Client: The target is integration host factor subunit alpha, with this sequence: MGALTKAEIAERLYEELGLNKREAKELVELFFEEIRQALEHNEQVKLSGFGNFDLRDKRQRPGRNPKTGEEIPITARRVVTFRPGQKLKARVEAYAGTKS

The starting antibody Fv is: VH: QVQLQESGPGLVKPSETLSLTCTVSGGSISSKGYNWGWIRQPPGKGLEWIGSIFLGVLTNYNPSLKSRVTISVDTSKNQFSLKMNSMTAADTAVYYCARLYSYRSEKNRDYVIRYFDYWGQGTLVTVSS VL: QSALTQPPSVSGAPGQRVAISCTGSSAFTGGYNDVHWYQQLPRTAPKLLIYGTNKRPSGVPDRFSGSQSGTSASLVITGLQPEDEADYFCQSYDGSLNAQVFGTGTKVTVL

Predicted structure:
């Protein structure tokens, strides 16, 4: 049960696009860097036919240091969520739904 | 037939930024088989590769110029552009845009080889007060 | 710093044979590279003349031929014509720099 990695994606691009290995790796890095930059600037990322990356802000709230018991507020933070698009959901669900 | 045409100012003051555009016709700048590049030639001298771009995002620059060069693409206009900062008299040259064709070496498939199959007609850029 | 070295000039009478060498640094000696050649007529843009060391694009006469051995490549013009008077540049890829590199250029004069 292996996981798909950026290195494996780069290997595929190397084979398909006439790139050398350095260029293929750089292309994968640029793709994810664009996504990181948009999210850092509080921009939603919409990838048609795939899904959306959204930002949600969480408020500061009370908390405690679990090691000391000391009261330490949980600071406000921004989190990233990914919501699969309908096309992606349908493709994933087809494994469970293909009975014929 | 693919055709390339440079446009931009012919005169740039020292320390300022050169901005040139290449308009591509008869083919798509987004084609997977091609890179798009800039070359320059000082008067009476040889050719110097400046850089190239693939798919609007993957750039390769001449190491001697890299710190002051940016190449970009505008796909809606089928154009690519050169910006070169901090111009000096030594940068006076004819500037060409060109298309690069890529293929793999028969002896080592990790080795990608490129040549310039179509060139623009060139535009003279003079750096002078 | 890696440049492809070419003689500054060569000359020949009409009908003769001339050869232009293009010699690379050790970065070109791996045997994986090809050398490409461009013809630049006076006051015009360069035009692809030979690609992949020895292949001619459509419209280039067969009197132009190319070859490569080791660190050196050669462009040969047989049956030299007055219209062949031009500058000729070789070009290859330098893998150590990840850079396209042109030769120093050769002026061909037809006597």
């Amino acid at each position: 049960m292996g996981a798909l990695t950026k290195a494996e994606i780069a290997e595929r691009l190397y084979e398909e696009l006439g790139l050398n290995k350095r260029e293929a790796k750089e292309l994968v890095e640029l793709f994810f860097e664009e996504i990181r930059q948009a999210l850092e600037h509080n921009e939603q990322v919409k990838l048609s036919g795939f899904g959306n990356f959204d930002l949600r802000d969480k408020r500061q709230r009370p908390g405690r240091n679990p090691k000391t018991g000391e009261e330490i507020p949980i600071t406000a933070r921004r989190v990233v969520t990914f919501r699969p698009g309908q096309k992606l959901k349908a493709r994933v669900e087809a494994y469970a739904g293909t009975k014929s | 037939q693919v055709q390339l045409q440079e446009s931009g100012p012919g005169l740039v003051k020292p320390s300022e930024t050169l901005s040139l555009t290449c308009t591509v016709s008869g083919g798509s700048i987004s084609s997977k088989g091609y890179n798009w590049g800039w070359i320059r030639q000082p008067p009476g001298k040889g050719l110097e590769w400046i850089g190239s771009i693939f798919l609007g995002v993957l750039t390769n620059y001449n190491p001697s110029l890299k710190s002051r060069v940016t190449i970009s693409v505008d796909t809606s206009k089928n154009q690519f552009s050169l910006k070169m900062n901090s111009m000096t008299a030594a940068d006076t040259a004819v500037y060409y845009c060109a298309r690069l064709y890529s293929y793999r070496s028969e002896k080592n498939r990790d080795y990608v080889i490129r040549y310039f199959d179509y060139w623009g007609q060139g535009t003279l850029v003079t750096v002078s007060s | 710093q890696s440049a492809l070295t070419q003689p500054p000039s060569v000359s020949g009478a009409p009908g003769q044979r001339v050869a232009i060498s293009c010699t690379g640094s050790s970065a070109f000696t791996g045997g994986y590279n090809d050398v490409h050649w461009y013809q630049q007529l006076p006051r015009t843009a360069p035009k692809l003349l030979i690609y992949g060391t020895n292949k001619r694009p459509s419209g280039v006469p067969d009197r132009f031929s190319g070859s490569q051995s080791g660190t050196s490549a050669s462009l040969v013009i047989t049956g030299l014509q007055p219209e062949d008077e031009a500058d000729y540049f070789c070009q290859s890829y330098d893998g150590s720099l990840n850079a396209q590199v042109f030769g120093t250029g050769t002026k061909v004069t037809v006597l």

How does it sit?

Consultant: All structures and outcomes here are computed, not measured. H: and L: mark the binder's heavy and light chains, each numbered sequentially; unprefixed residues are the target's.

The binder covers the L17–N20 loop and its flanking helices. H:K32, H:F54, H:L58 and H:V112 pack around L17 and L19. In CDR-H3, H:R104, H:R109 and H:D110 hydrogen-bond to Y14, while H:R114 forms a salt bridge with E23. H:N60 bonds to R22 and E23, and L:N98 to R22. Each design is compared with the best so far, the template.

Client: What is the expected outcome of H:R104K?

Consultant: Binding likely improves, so this becomes the template. Lysine keeps arginine's hydrogen bonds to the Y14 and L19 backbone, though not its packing on Y14. H:D110 switches from Y14 to the K21 backbone, and H:L58 leaves L19. The slimmer charged tip may fit the backbone carbonyls more easily.

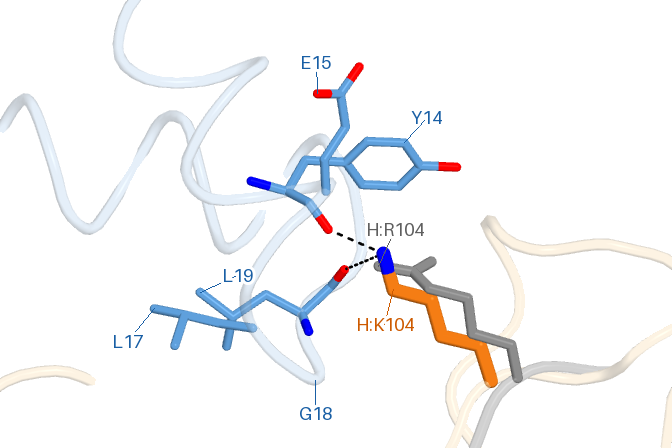
H:R104K beside Y14 and L19, with the old side chain gray, the new one orange and target residues blue. Dashes in these pictures mark polar contacts in a single prediction; the discussion ignores those that don't recur across predictions.

Client: Is L:F28N worse at binding than the template?

Consultant: Yes, it is predicted to be worse, with no reliable placement on the target. This CDR-L1 phenylalanine has no lasting target contact, so contacts don't explain the loss.

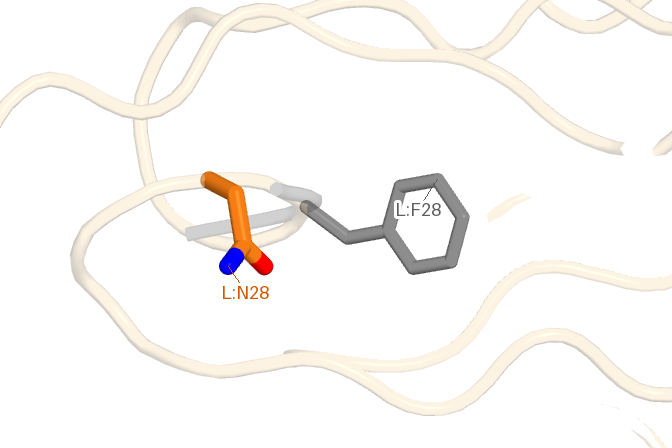
L:F28N, with no target residue near enough to draw.

Client: Tell me if H:L58I/H:D110Y/H:R114A compromises binding.

Consultant: Yes, severely in the prediction, and no dependable pose emerges. In the template, H:L58 packs against E23 and E26, H:D110 bonds to the K21 backbone, and H:R114 engages the G18 backbone and E23. Alanine cannot form that salt bridge, but no single edit can be blamed.

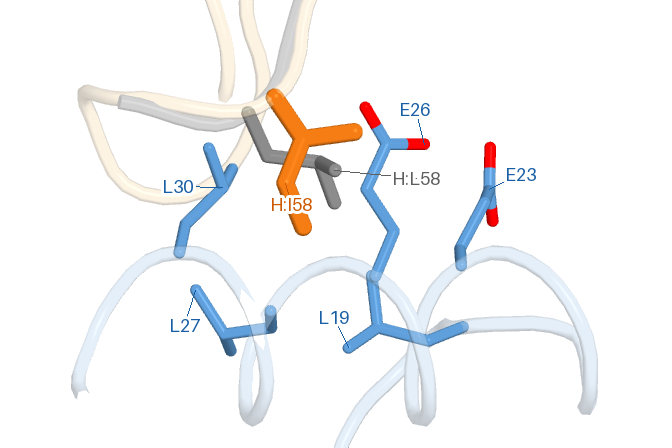
H:L58I near L19, E23 and E26, with the variant laid onto the earlier pose.

Client: How does H:K104F compare with the template in affinity?

Consultant: Its predicted affinity falls far short, and its position is uncertain. Phenylalanine's ring cannot donate the hydrogen bonds that lysine gives the Y14 and L19 backbone, which may account for the drop.

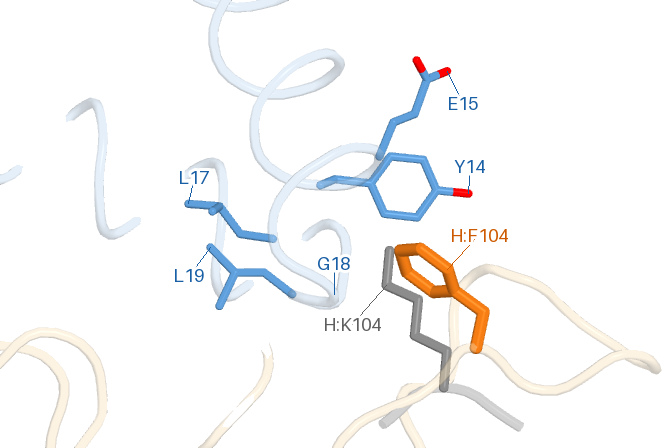
H:K104F beside Y14 and L19.

Client: How would H:S102L change the interaction?

Consultant: It is expected to weaken it greatly, leaving no convincing pose. This CDR-H3 serine only grazes G18. A branched, nonpolar side chain may be poorly suited to lying against exposed loop backbone.

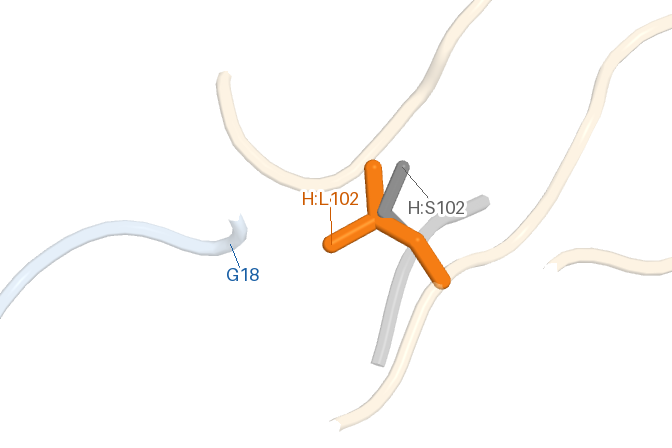
H:S102L next to G18.

Client: True or false: with H:S31A/H:R109G/L:Y32G, the binder no longer binds as well as the template.

Consultant: True, it is predicted to bind far less well and cannot be placed reliably. H:R109 only brushes Y14 and E15, and the other two residues have no stable target contact, so the contacts offer little explanation.

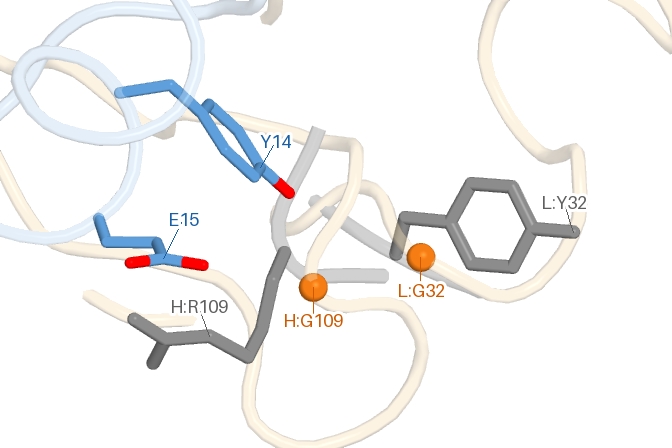
H:R109G/L:Y32G, with Y14 and E15.

Client: What outcome is expected for H:K104S?

Consultant: Binding is likely impaired. Serine retains both backbone hydrogen bonds and packs on Y14. H:K32 gains a salt bridge to E16, H:L58 meets L19 and H:S102 meets G18, while H:D110 loses K21. Added contacts don't ensure a better design; lysine's charge or reach may matter.

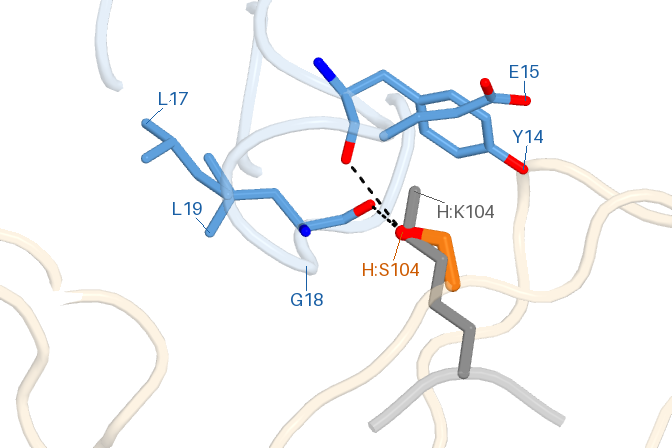
H:K104S beside Y14 and L19.

Client: Is H:N60Y/H:S102R/H:R109P a worse binder than the template?

Consultant: Yes, the prediction is worse. H:Y60 keeps the bond to E23, and H:P109 makes only glancing contact. H:R102 now engages the G18 backbone and E23, but H:R114 loses G18, and H:V112 comes off G18 and L19. The new arginine may compete with its neighbors, though these edits cannot be separated.

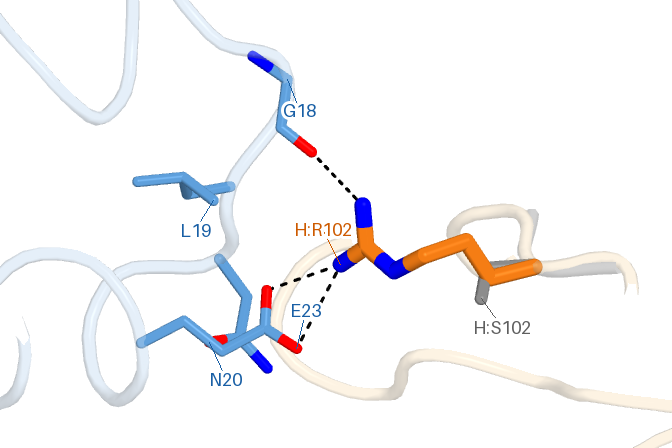
H:S102R near G18 and E23, with the old binder laid onto the new pose.

Client: Does H:K104V compromise binding?

Consultant: Yes, predicted binding drops sharply, with no trustworthy pose. Like phenylalanine, valine lacks a side-chain donor for the Y14 and L19 backbone. Serine has one and loses less, suggesting that this spot favors polar groups.

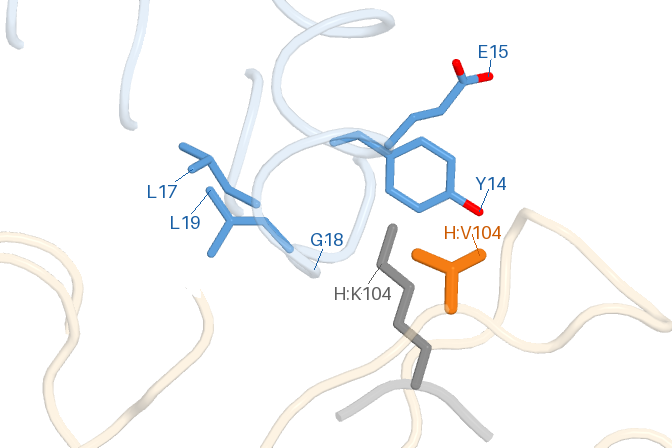
H:K104V beside Y14 and L19.

Client: How does the affinity of H:N35F compare with the template's?

Consultant: It is predicted to outperform it and becomes the new template. The CDR-H1 asparagine has no persistent contact, whereas phenylalanine packs against L19. H:F54 also reaches L27, and H:V57 and H:L58 reach L30. Burying these leucines plausibly outweighs what is lost: H:K104's bond to L19, H:D110's to K21, and H:V112's packing on N20.

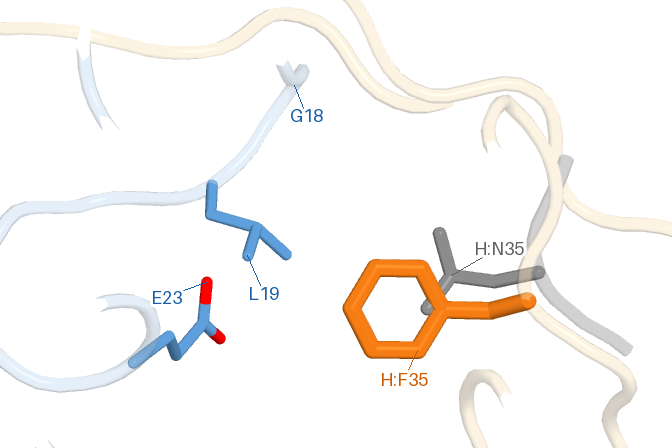
H:N35F near G18, L19 and E23.

Client: What would H:N60Y/H:S102T/H:K104W do to the interaction?

Consultant: It would likely weaken it. H:Y60 packs along E23 and E26, now bonding to E26 instead of E23, and H:T102 keeps the bond serine makes to G18 in this template. But H:W104 loses the Y14 backbone bond and scarcely reaches that residue, while H:F54 leaves L27 and H:L58 leaves L30. Tryptophan is a plausible culprit, though it is not isolated.

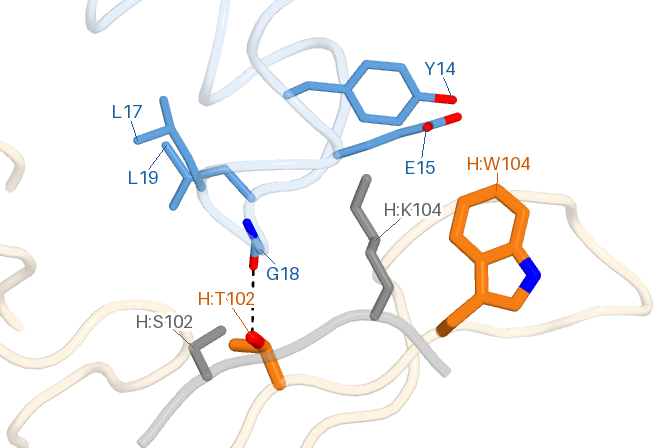
H:K104W/H:S102T near Y14, G18 and L19.

Client: True or false: H:R109G binds less well than the template.

Consultant: False; it is expected to bind about as well, and the template stays. This residue bonds to Y14 through its own backbone, which glycine can do too. The arginine side chain seems dispensable here.

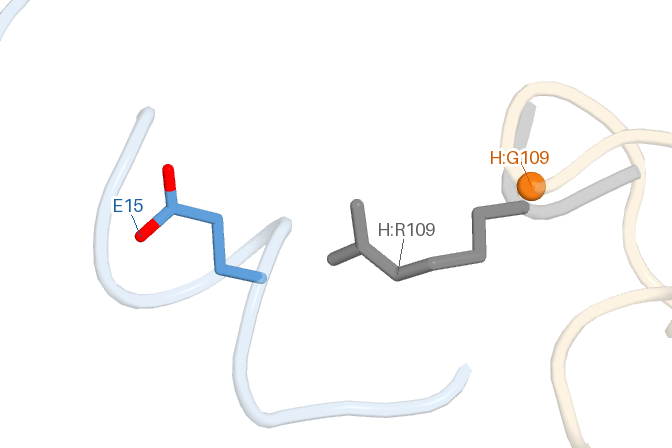
H:R109G near E15.

Client: What is the expected result of H:S102G?

Consultant: Binding is likely impaired. Serine hydrogen-bonds to the G18 backbone, whereas glycine only skims it. H:F54 also loses L27, although H:V112 regains N20. Taken with the leucine result, this suggests a small polar side chain suits the position.

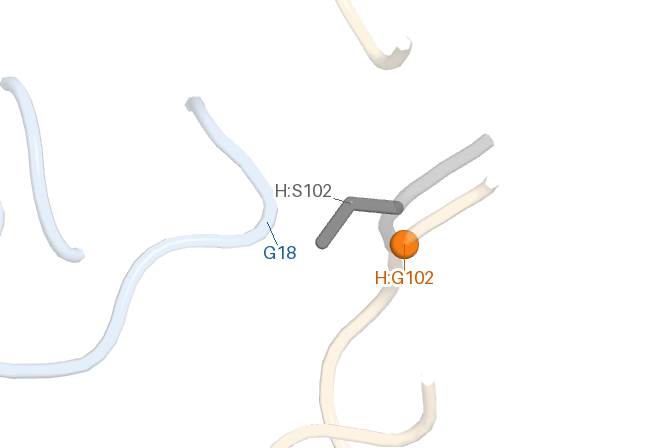
H:S102G next to G18.

Client: Is H:G33K/H:V57I/L:Y32F worse than the template?

Consultant: No, it is predicted to be better, and all three edits carry forward. In CDR-H2, H:I57 packs against L30 and E34 as valine does, perhaps filling the space more fully. The other two positions have no sustained target contact before or after, so the source of the gain is unresolved.

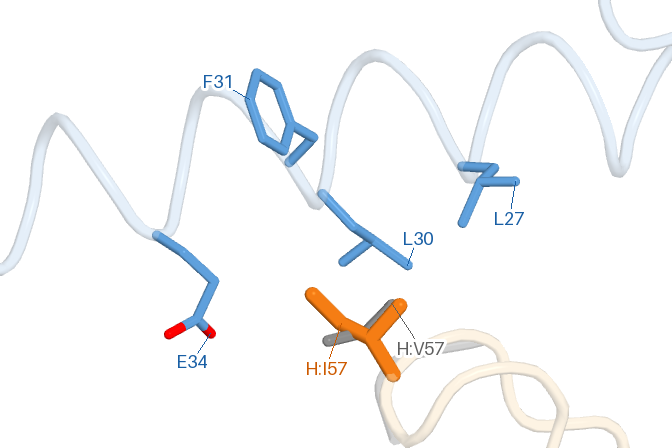
H:V57I near L27, L30, F31 and E34.

Client: Tell me whether H:R114Y compromises binding.

Consultant: Yes, the predicted loss is large. Arginine bonds to the G18 backbone and forms a salt bridge with E23; tyrosine keeps only a neutral hydrogen bond to E23. L:N98 loses E23 too. A positive charge facing this glutamate appears important.

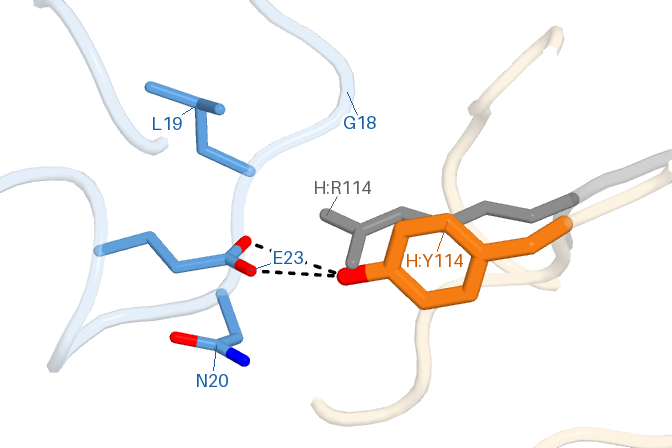
H:R114Y near G18 and E23.

Client: Which design is best overall?

Consultant: The one carrying H:G33K/H:N35F/H:V57I/H:R104K/L:Y32F. It is predicted to bind far better than the start, with moderate confidence in the modelled interface. Its sequence is: VH: QVQLQESGPGLVKPSETLSLTCTVSGGSISSKKYFWGWIRQPPGKGLEWIGSIFLGILTNYNPSLKSRVTISVDTSKNQFSLKMNSMTAADTAVYYCARLYSYKSEKNRDYVIRYFDYWGQGTLVTVSS VL: QSALTQPPSVSGAPGQRVAISCTGSSAFTGGFNDVHWYQQLPRTAPKLLIYGTNKRPSGVPDRFSGSQSGTSASLVITGLQPEDEADYFCQSYDGSLNAQVFGTGTKVTVL

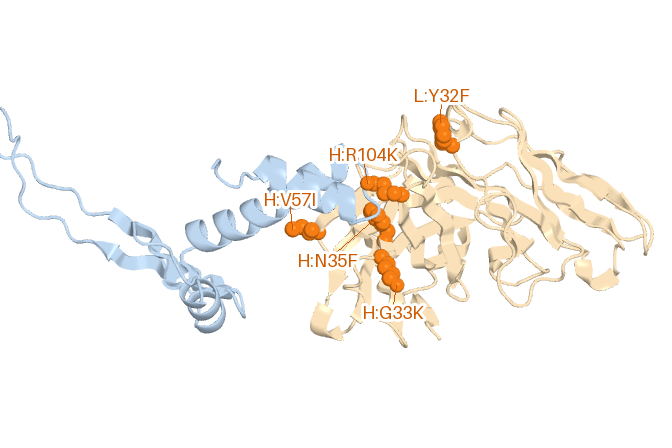
The final complex, with the target pale blue, the binder pale orange and changed side chains as orange spheres.

Client: What does this target want from a binder?

Consultant: The predictions favor hydrophobic cover over L17, L19, L27 and L30, supplied by phenylalanines at H:35 and H:54 and an aliphatic residue at H:57. They also favor polar partners for exposed backbone and acidic groups: lysine at H:104 for Y14, serine at H:102 for G18, and arginine at H:114 for G18 and E23. H:109 tolerates losing its side chain.

They disfavor nonpolar replacements at H:102 and H:104, trimming those positions to glycine and serine respectively, and removing the charge at H:114. Even a residue away from the target, such as L:F28, may not be safe to change.